User: How can an antibody grip a surface of small side chains and exposed backbone, ringed by charges of both signs? The target is an HMA domain-containing protein from Snodgrassella.

Target: MQMVQFKIDGMTCEGCARSVTSALQGSPGVETVAVNFATGLADVGFNESLTNIDTLKAAVEAAGFDVV

Starting Fv: VH: EVKLEESGGGLVQPGRSMKLSCVASGFTVEKNAANWVRQSPEKGLEWIAQIFSELADYETYYSDSVKGRFTISRDDSKSSVYLQMKNLRSEDMGIYYCTWRLPYGYNWGQGTSVTVSS VL: DVVMTQTPLSLPVSLGDQASISCRSSQSLLDSDGESRFHWYLQKPGQSPKLLIHRASNLISGVPDRFSGSGSGTDFTLKISRVEAEDLGVYFCSQKIGYTLTFGGGTKLELK

In silico complex, binder last:
Amino acid sequence: MQMVQFKIDGMTCEGCARSVTSALQGSPGVETVAVNFATGLADVGFNESLTNIDTLKAAVEAAGFDVV
Amino acid sequence: EVKLEESGGGLVQPGRSMKLSCVASGFTVEKNAANWVRQSPEKGLEWIAQIFSELADYETYYSDSVKGRFTISRDDSKSSVYLQMKNLRSEDMGIYYCTWRLPYGYNWGQGTSVTVSS
Amino acid sequence: DVVMTQTPLSLPVSLGDQASISCRSSQSLLDSDGESRFHWYLQKPGQSPKLLIHRASNLISGVPDRFSGSGSGTDFTLKISRVEAEDLGVYFCSQKIGYTLTFGGGTKLELK
């Protein structure tokens, strides 16, 4: 089990945080997600054998945000 | 297979209005952001607008060149995104693409042509 | 605003040549883990742009290995080791900071 923290650009409201949370939670292999819209930080726990950081970044990007 | 199909373009006089549509298939649209991008010989590729998912309250953002004249909207039940263009100008002429952000980058339609001619 | 500057604007080649296309950003595109929020697209004649390389160096599935991307932060290069007819078209670089997508002006790869 691996942990990663993303800094996310464009996340300025709680609705934005819900969108990012949904995108990450829907990714295969994600175990835990905590998103703070005020800081723009997302803490993600994931199974390294099922997914990787690049795939998780891609999920955030699909929701309309960027990992910086 | 992801497919995007734009429609609604054509010839229009300056000052008039036009509404573009884009239908998506091959993926579930509800979590993804959608955009319109246009291409002209003079300005190249130019981003126009983005609309976020319902979870992000369908928030919208516009380039300065179209603010107040264009409105992006979506209907997830029809897997569609729209661009309502009002008070069209000659500089709005070009090929308009809908783009959806997917986990592996942007997917683009084939485009619909908008000709603004007086 | 972020300005993306591509050089050259036109690159005439013969089939089999090596090709090199540059893009420079007015601002650093690095994210927190050292990758760049920078992408390459190819628009073939009569087609819409298609993503070729994401995050500076990662080839999209199905893209031939004769393509490569390099660079970080502000200066980026796309290379084609041996140009084939299917590679002709206009190459665009792109980035996103905030809600604004920005594209380079394009580099037309064309036959001499």

Model: It has to fit shallow features while replacing the hydrogen bonds that polar groups make with water. Here the starting heavy loops meet target R18, S19, S22 and E61 through D66, while the light loops reach toward target D9, K57 and V68. All structures and binding outcomes here are model predictions, not assay measurements. Numbering is sequential along each chain, and residues without a heavy or light label are the target's.

User: What does heavy L55D + light I97V do?

Model: It is computed to be favorable and becomes the parent, the design that further changes build on. In CDR-H2, aspartate keeps leucine's backbone hydrogen bond to R18 and its packing against S19, and adds a hydrogen bond to S22. The CDR-L3 valine gives up a faint contact with D9. A polar group plausibly suits these serines, though neither change is isolated.

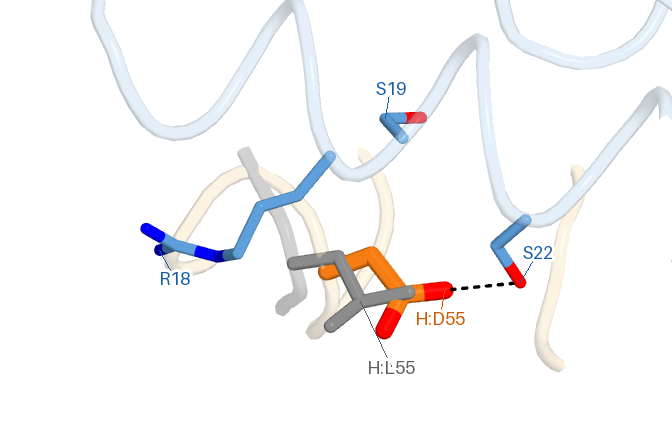
Heavy L55D, with the old side chain gray, the new one orange, and target R18, S19 and S22 blue. The close-ups each come from a single predicted structure, whose polar contacts are dashed; the text follows the consensus of the predictions, so the two can differ.

User: And heavy A56E + heavy D57E + light Y99F?

Model: This variant is computed to be strongly unfavorable, with no reliable placement on the target. In the parent, heavy A56 lies against G15, C16 and S19, heavy D57 pairs with R18, and light Y99 hydrogen-bonds to G10 and T12. Crowding or the missing hydroxyl could be responsible.

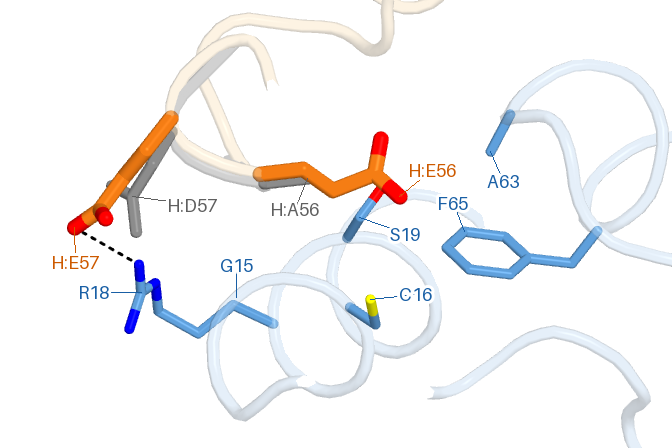
Heavy A56E + heavy D57E with target G15, C16, R18 and S19.

User: What about heavy K31N + heavy N32H + heavy Q50Y?

Model: The set is computed to be unfavorable. In CDR-H1, histidine fits closer to A62, but lysine's hydrogen bond to S22 disappears. Tyrosine adds a bond to the G64 backbone, so new contacts alone do not ensure a gain.

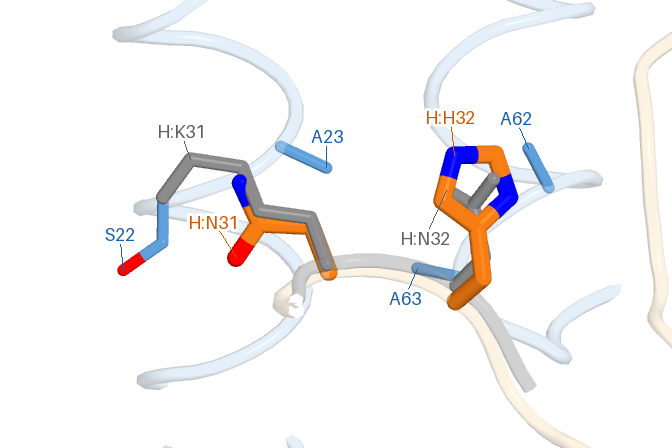
Heavy K31N + heavy N32H near target S22, A62 and A63.

User: How does heavy Y104F + light R37N fare?

Model: It is computed to be neutral, so the parent stays. Either CDR-H3 ring rests on A58, suggesting that the hydroxyl is dispensable. The CDR-L1 arginine only grazes D9, D66 and V68, and asparagine grazes just D66.

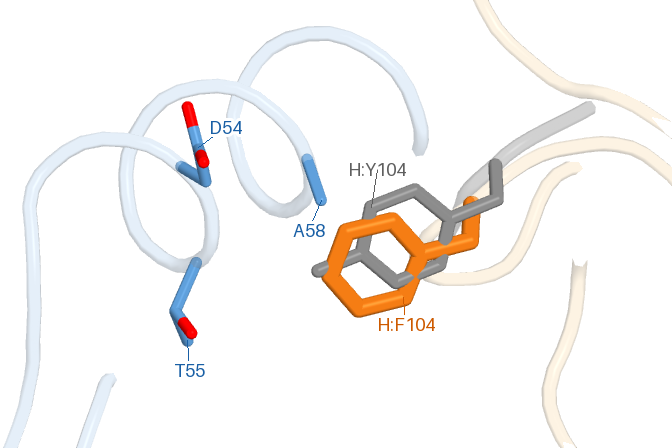
Heavy Y104F beside target D54, T55 and A58.

User: And light S36H alone?

Model: This change is computed to be favorable and is carried forward. Neither residue holds a lasting contact with the target, but light R37 now packs against D9 and D66, and light K96 against D66. The effect may be indirect, through the shape of CDR-L1.

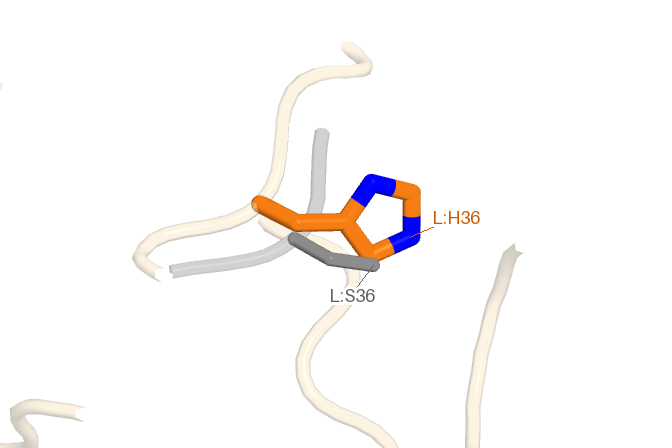
Light S36H, with no target residue near enough to draw.

User: What follows from heavy N32L + heavy L102I + light D33N?

Model: Together they are computed to be unfavorable. Both heavy positions keep similar contact with A62, while the uncharged asparagine touches K57 without aspartate's salt bridge. Heavy S53 also loses its bond to S19, so the cost may be shared.

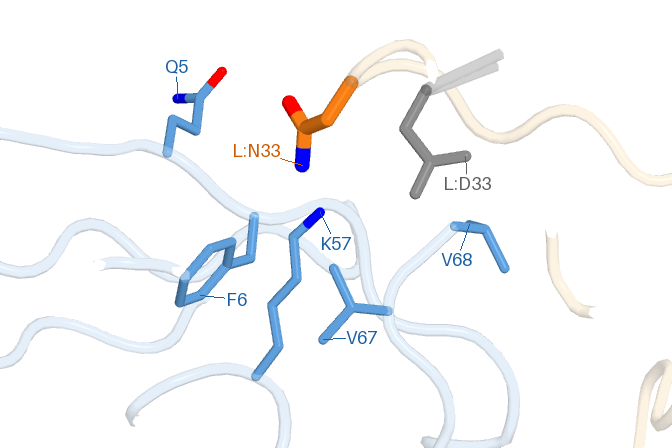
Light D33N with target K57, V67 and V68.

User: What of heavy A33V + heavy S53G + heavy G105K?

Model: That combination is computed to be highly unfavorable. Valine keeps the backbone bond to A62 and adds packing on A63 and G64, glycine drops the bond to S19, and lysine finds no stable partner. Extra bulk at a close backbone contact, or a looser CDR-H2, might explain it.

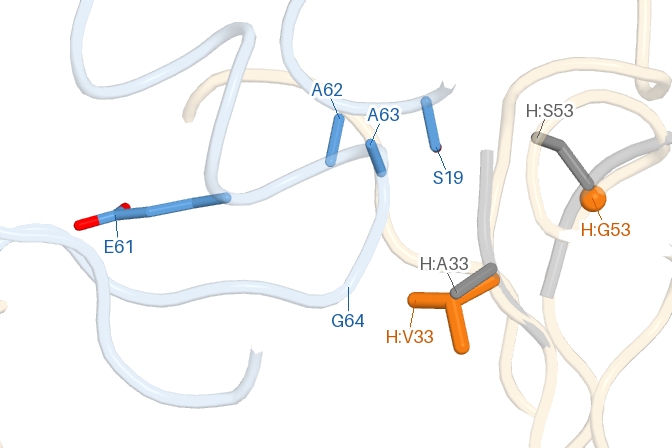
Heavy A33V + heavy S53G with target S19, A62, A63 and G64.

User: And heavy F52L + heavy S53L + light F38L?

Model: Computed to be favorable, this variant becomes the parent. Heavy L52 keeps the packing on F65 but not G64, and heavy L53 trades the S19 hydrogen bond for packing on A63. Light position 38 stays off the target, while light K96 gains a bond to the G64 backbone. Nonpolar cover for A63 may help, although the three changes share the credit.

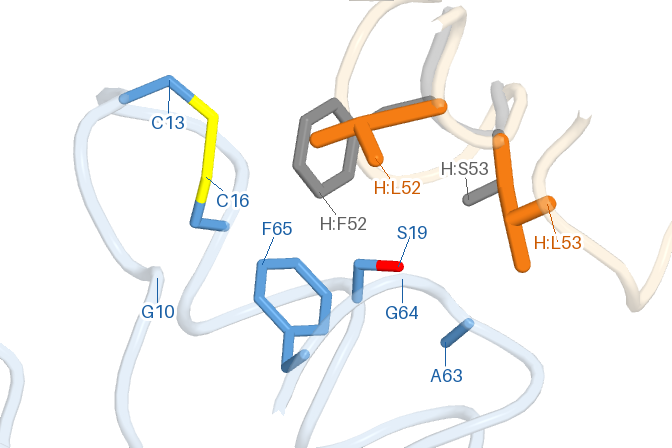
Heavy F52L + heavy S53L with target S19, A63, G64 and F65.

User: What happens with heavy N32R + heavy P103L?

Model: The pair is computed to be strongly unfavorable. Arginine, like asparagine, merely brushes A62, and leucine loosens proline's contact with A58. These small differences do not explain so large a drop.

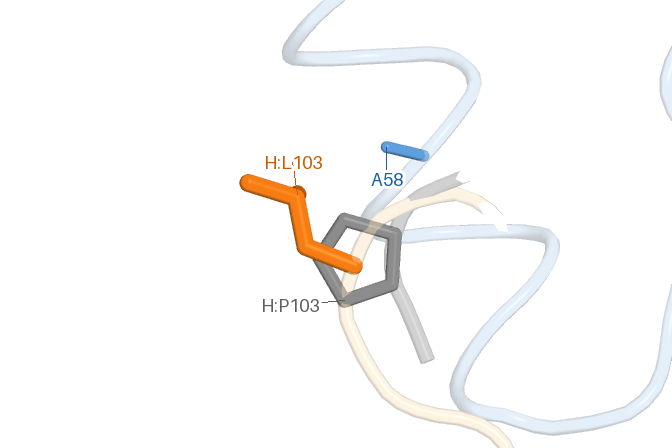
Heavy P103L beside target A58.

User: How about heavy L53Q?

Model: On its own, it is computed to be strongly unfavorable. Glutamine still packs on A63 and adds hydrogen bonds to its backbone and to S19. Those bonds may not repay the cost of stripping water from an amide, a cost that leucine avoids.

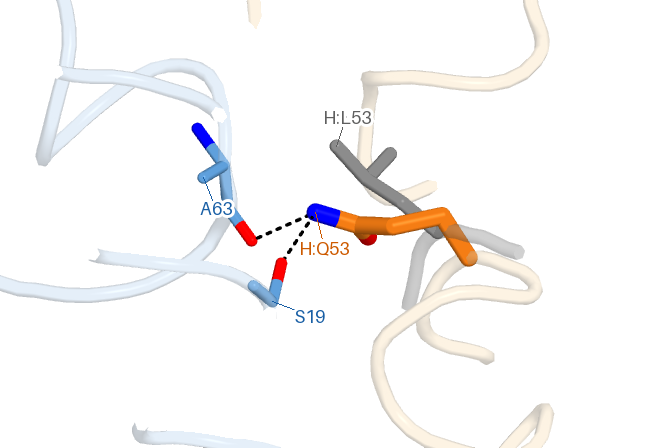
Heavy L53Q with target S19 and A63.

User: And heavy P103G?

Model: The result is computed to be neutral, and the parent keeps proline. Glycine only skims A58 and E61, so proline's firmer packing on A58 appears inessential.

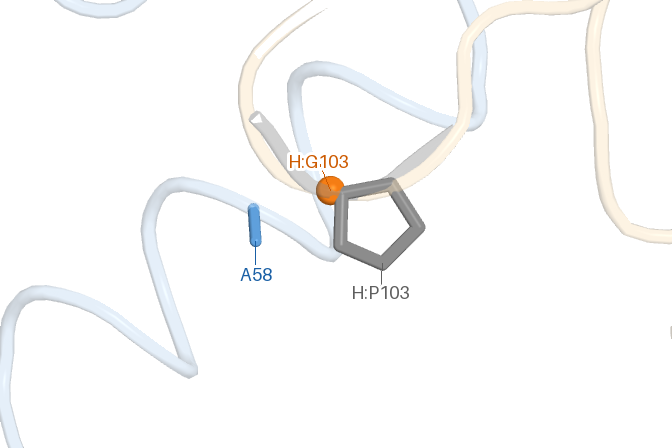
Heavy P103G next to target A58.

User: What does light D31F + light D33Y do?

Model: It is computed to be about even with the parent and is not kept. Phenylalanine lies against V68 as aspartate does, while tyrosine gives up the K57 salt bridge. That bridge seems expendable, unless the other change compensates.

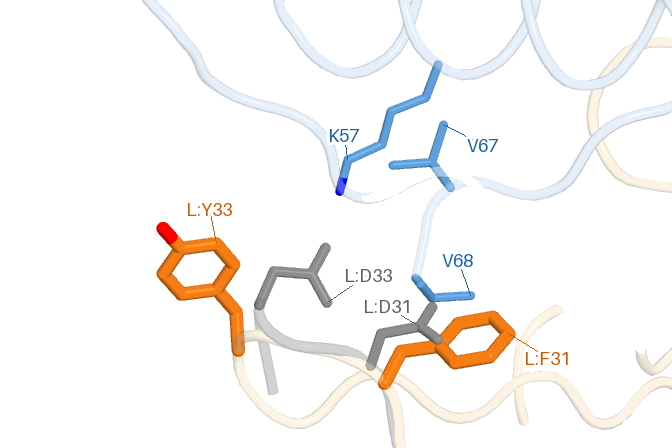
Light D31F + light D33Y with target K57, V67 and V68.

User: And light R55L?

Model: This is computed to be neutral, leaving the parent in place. Removing the CDR-L2 arginine removes both a salt bridge to E61 and a positive charge near K57. Light R37 then pairs with E61 and D66, which may make up the difference.

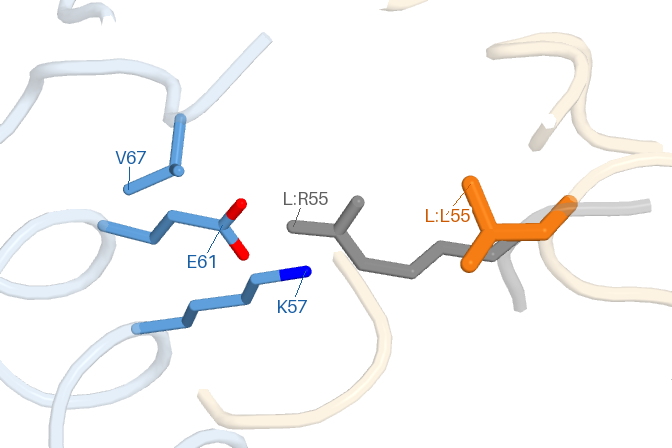
Light R55L near target K57, E61 and V67.

User: How does light D31A + light G98A + light Y99L compare?

Model: The trio is computed to be unfavorable. Light A31 still meets V68, and light L99 touches the target only faintly, as tyrosine does. However, light A98 loses the backbone bond to D9, and light K96 its bond to G64. CDR-L3 may need a conformation that glycine allows.

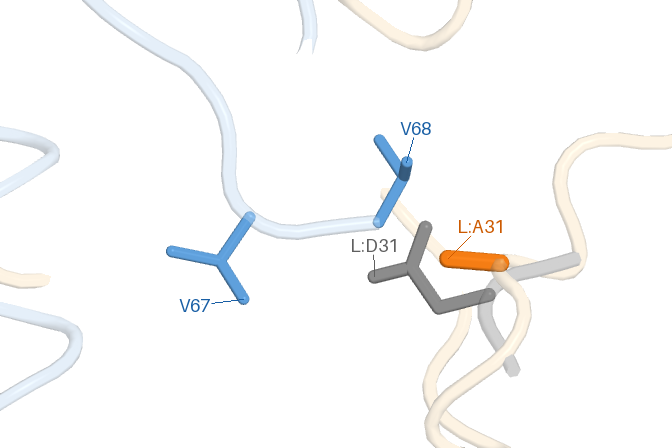
Light D31A beside target V67 and V68.

User: What about heavy N32L + heavy A56V + light S32K?

Model: It is computed to be very unfavorable, and no dependable binding geometry emerges. The parent's light S32 bonds to the V68 backbone, and its heavy A56 sits by C13, G15 and C16. Larger residues may not fit, but there are no reliable new contacts to confirm that.

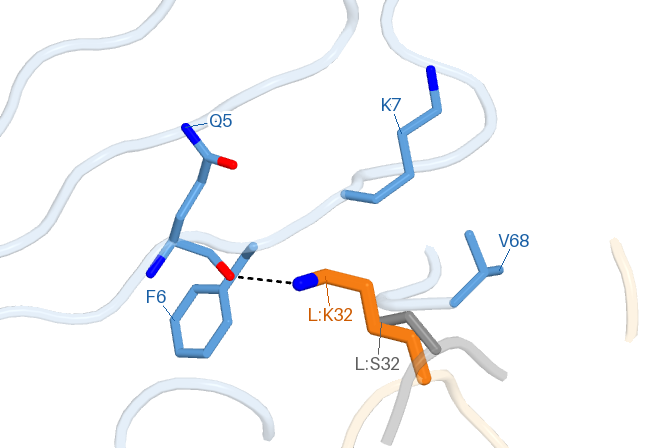
Light S32K with target Q5, F6, K7 and V68.

User: And heavy N32E + light S32G?

Model: These changes are computed to be unfavorable. Glutamate packs more closely on A62, and glycine maintains a bond to V68 through its own backbone. The contacts leave the loss unexplained.

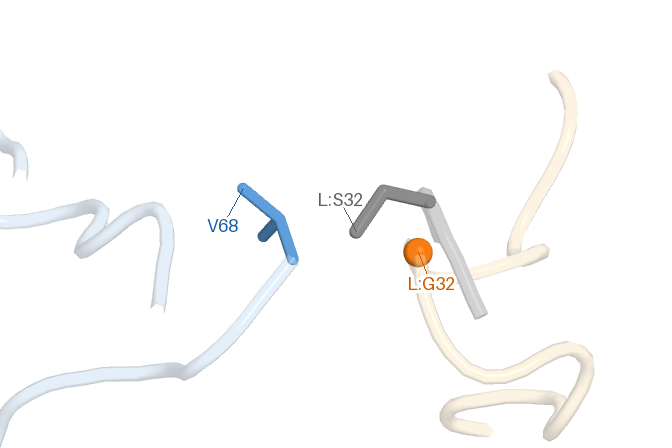
Light S32G beside target V68.

User: What comes of heavy D55G + heavy R101S?

Model: The variant is computed to be strongly unfavorable. Glycine keeps the backbone bond to R18 but loses S19 and S22. In CDR-H3, serine retains contact with A62 but lacks arginine's packing on E61 and salt bridge to D66. Either loss could matter.

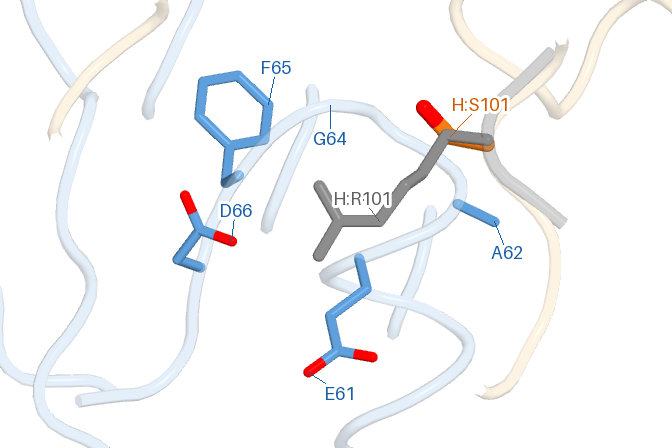
Heavy R101S with target E61, A62 and D66.

User: Which design comes out best overall?

Model: The one carrying heavy F52L + heavy S53L + heavy L55D + light S36H + light F38L + light I97V. It is computed to be far more favorable than the start, with a confidently predicted interface.

Final Fv: VH: EVKLEESGGGLVQPGRSMKLSCVASGFTVEKNAANWVRQSPEKGLEWIAQILLEDADYETYYSDSVKGRFTISRDDSKSSVYLQMKNLRSEDMGIYYCTWRLPYGYNWGQGTSVTVSS VL: DVVMTQTPLSLPVSLGDQASISCRSSQSLLDSDGEHRLHWYLQKPGQSPKLLIHRASNLISGVPDRFSGSGSGTDFTLKISRVEAEDLGVYFCSQKVGYTLTFGGGTKLELK

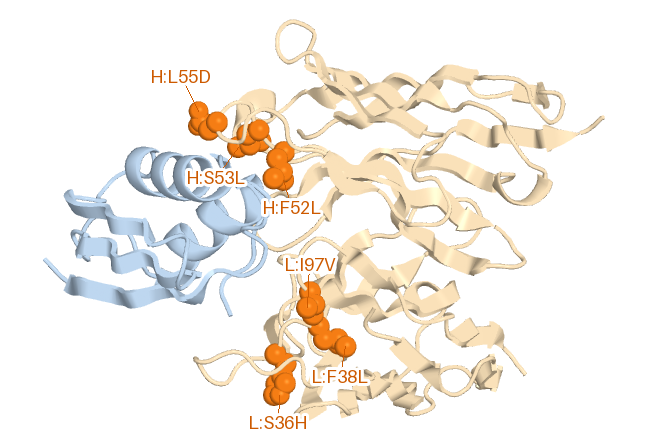
The whole final complex, with the target pale blue, the binder pale orange, and side chains that differ from the start as orange spheres.

User: So what does this target want from a binder?

Model: The predictions favor nonpolar packing in the middle, with polar partners around it. Leucines at heavy 52 and 53 cover F65 and A63, with the clearest evidence at heavy 53. Beside them, heavy D55 meets S19 and S22, and heavy D57 pairs with R18. Positive side chains at heavy 101 and light 96 engage D66, while small residues at heavy 33, light 32 and light 98 make hydrogen bonds involving backbone. Histidine at light 36 is favored without directly engaging the target.

There appears to be more freedom at heavy 104 and light 31 and 55. The predictions disfavor glutamine in place of heavy L53, despite its extra hydrogen bonds. They also caution against enlarging heavy A56, replacing heavy N32, or trimming heavy D55 and heavy R101 together, though that evidence comes only from combined changes.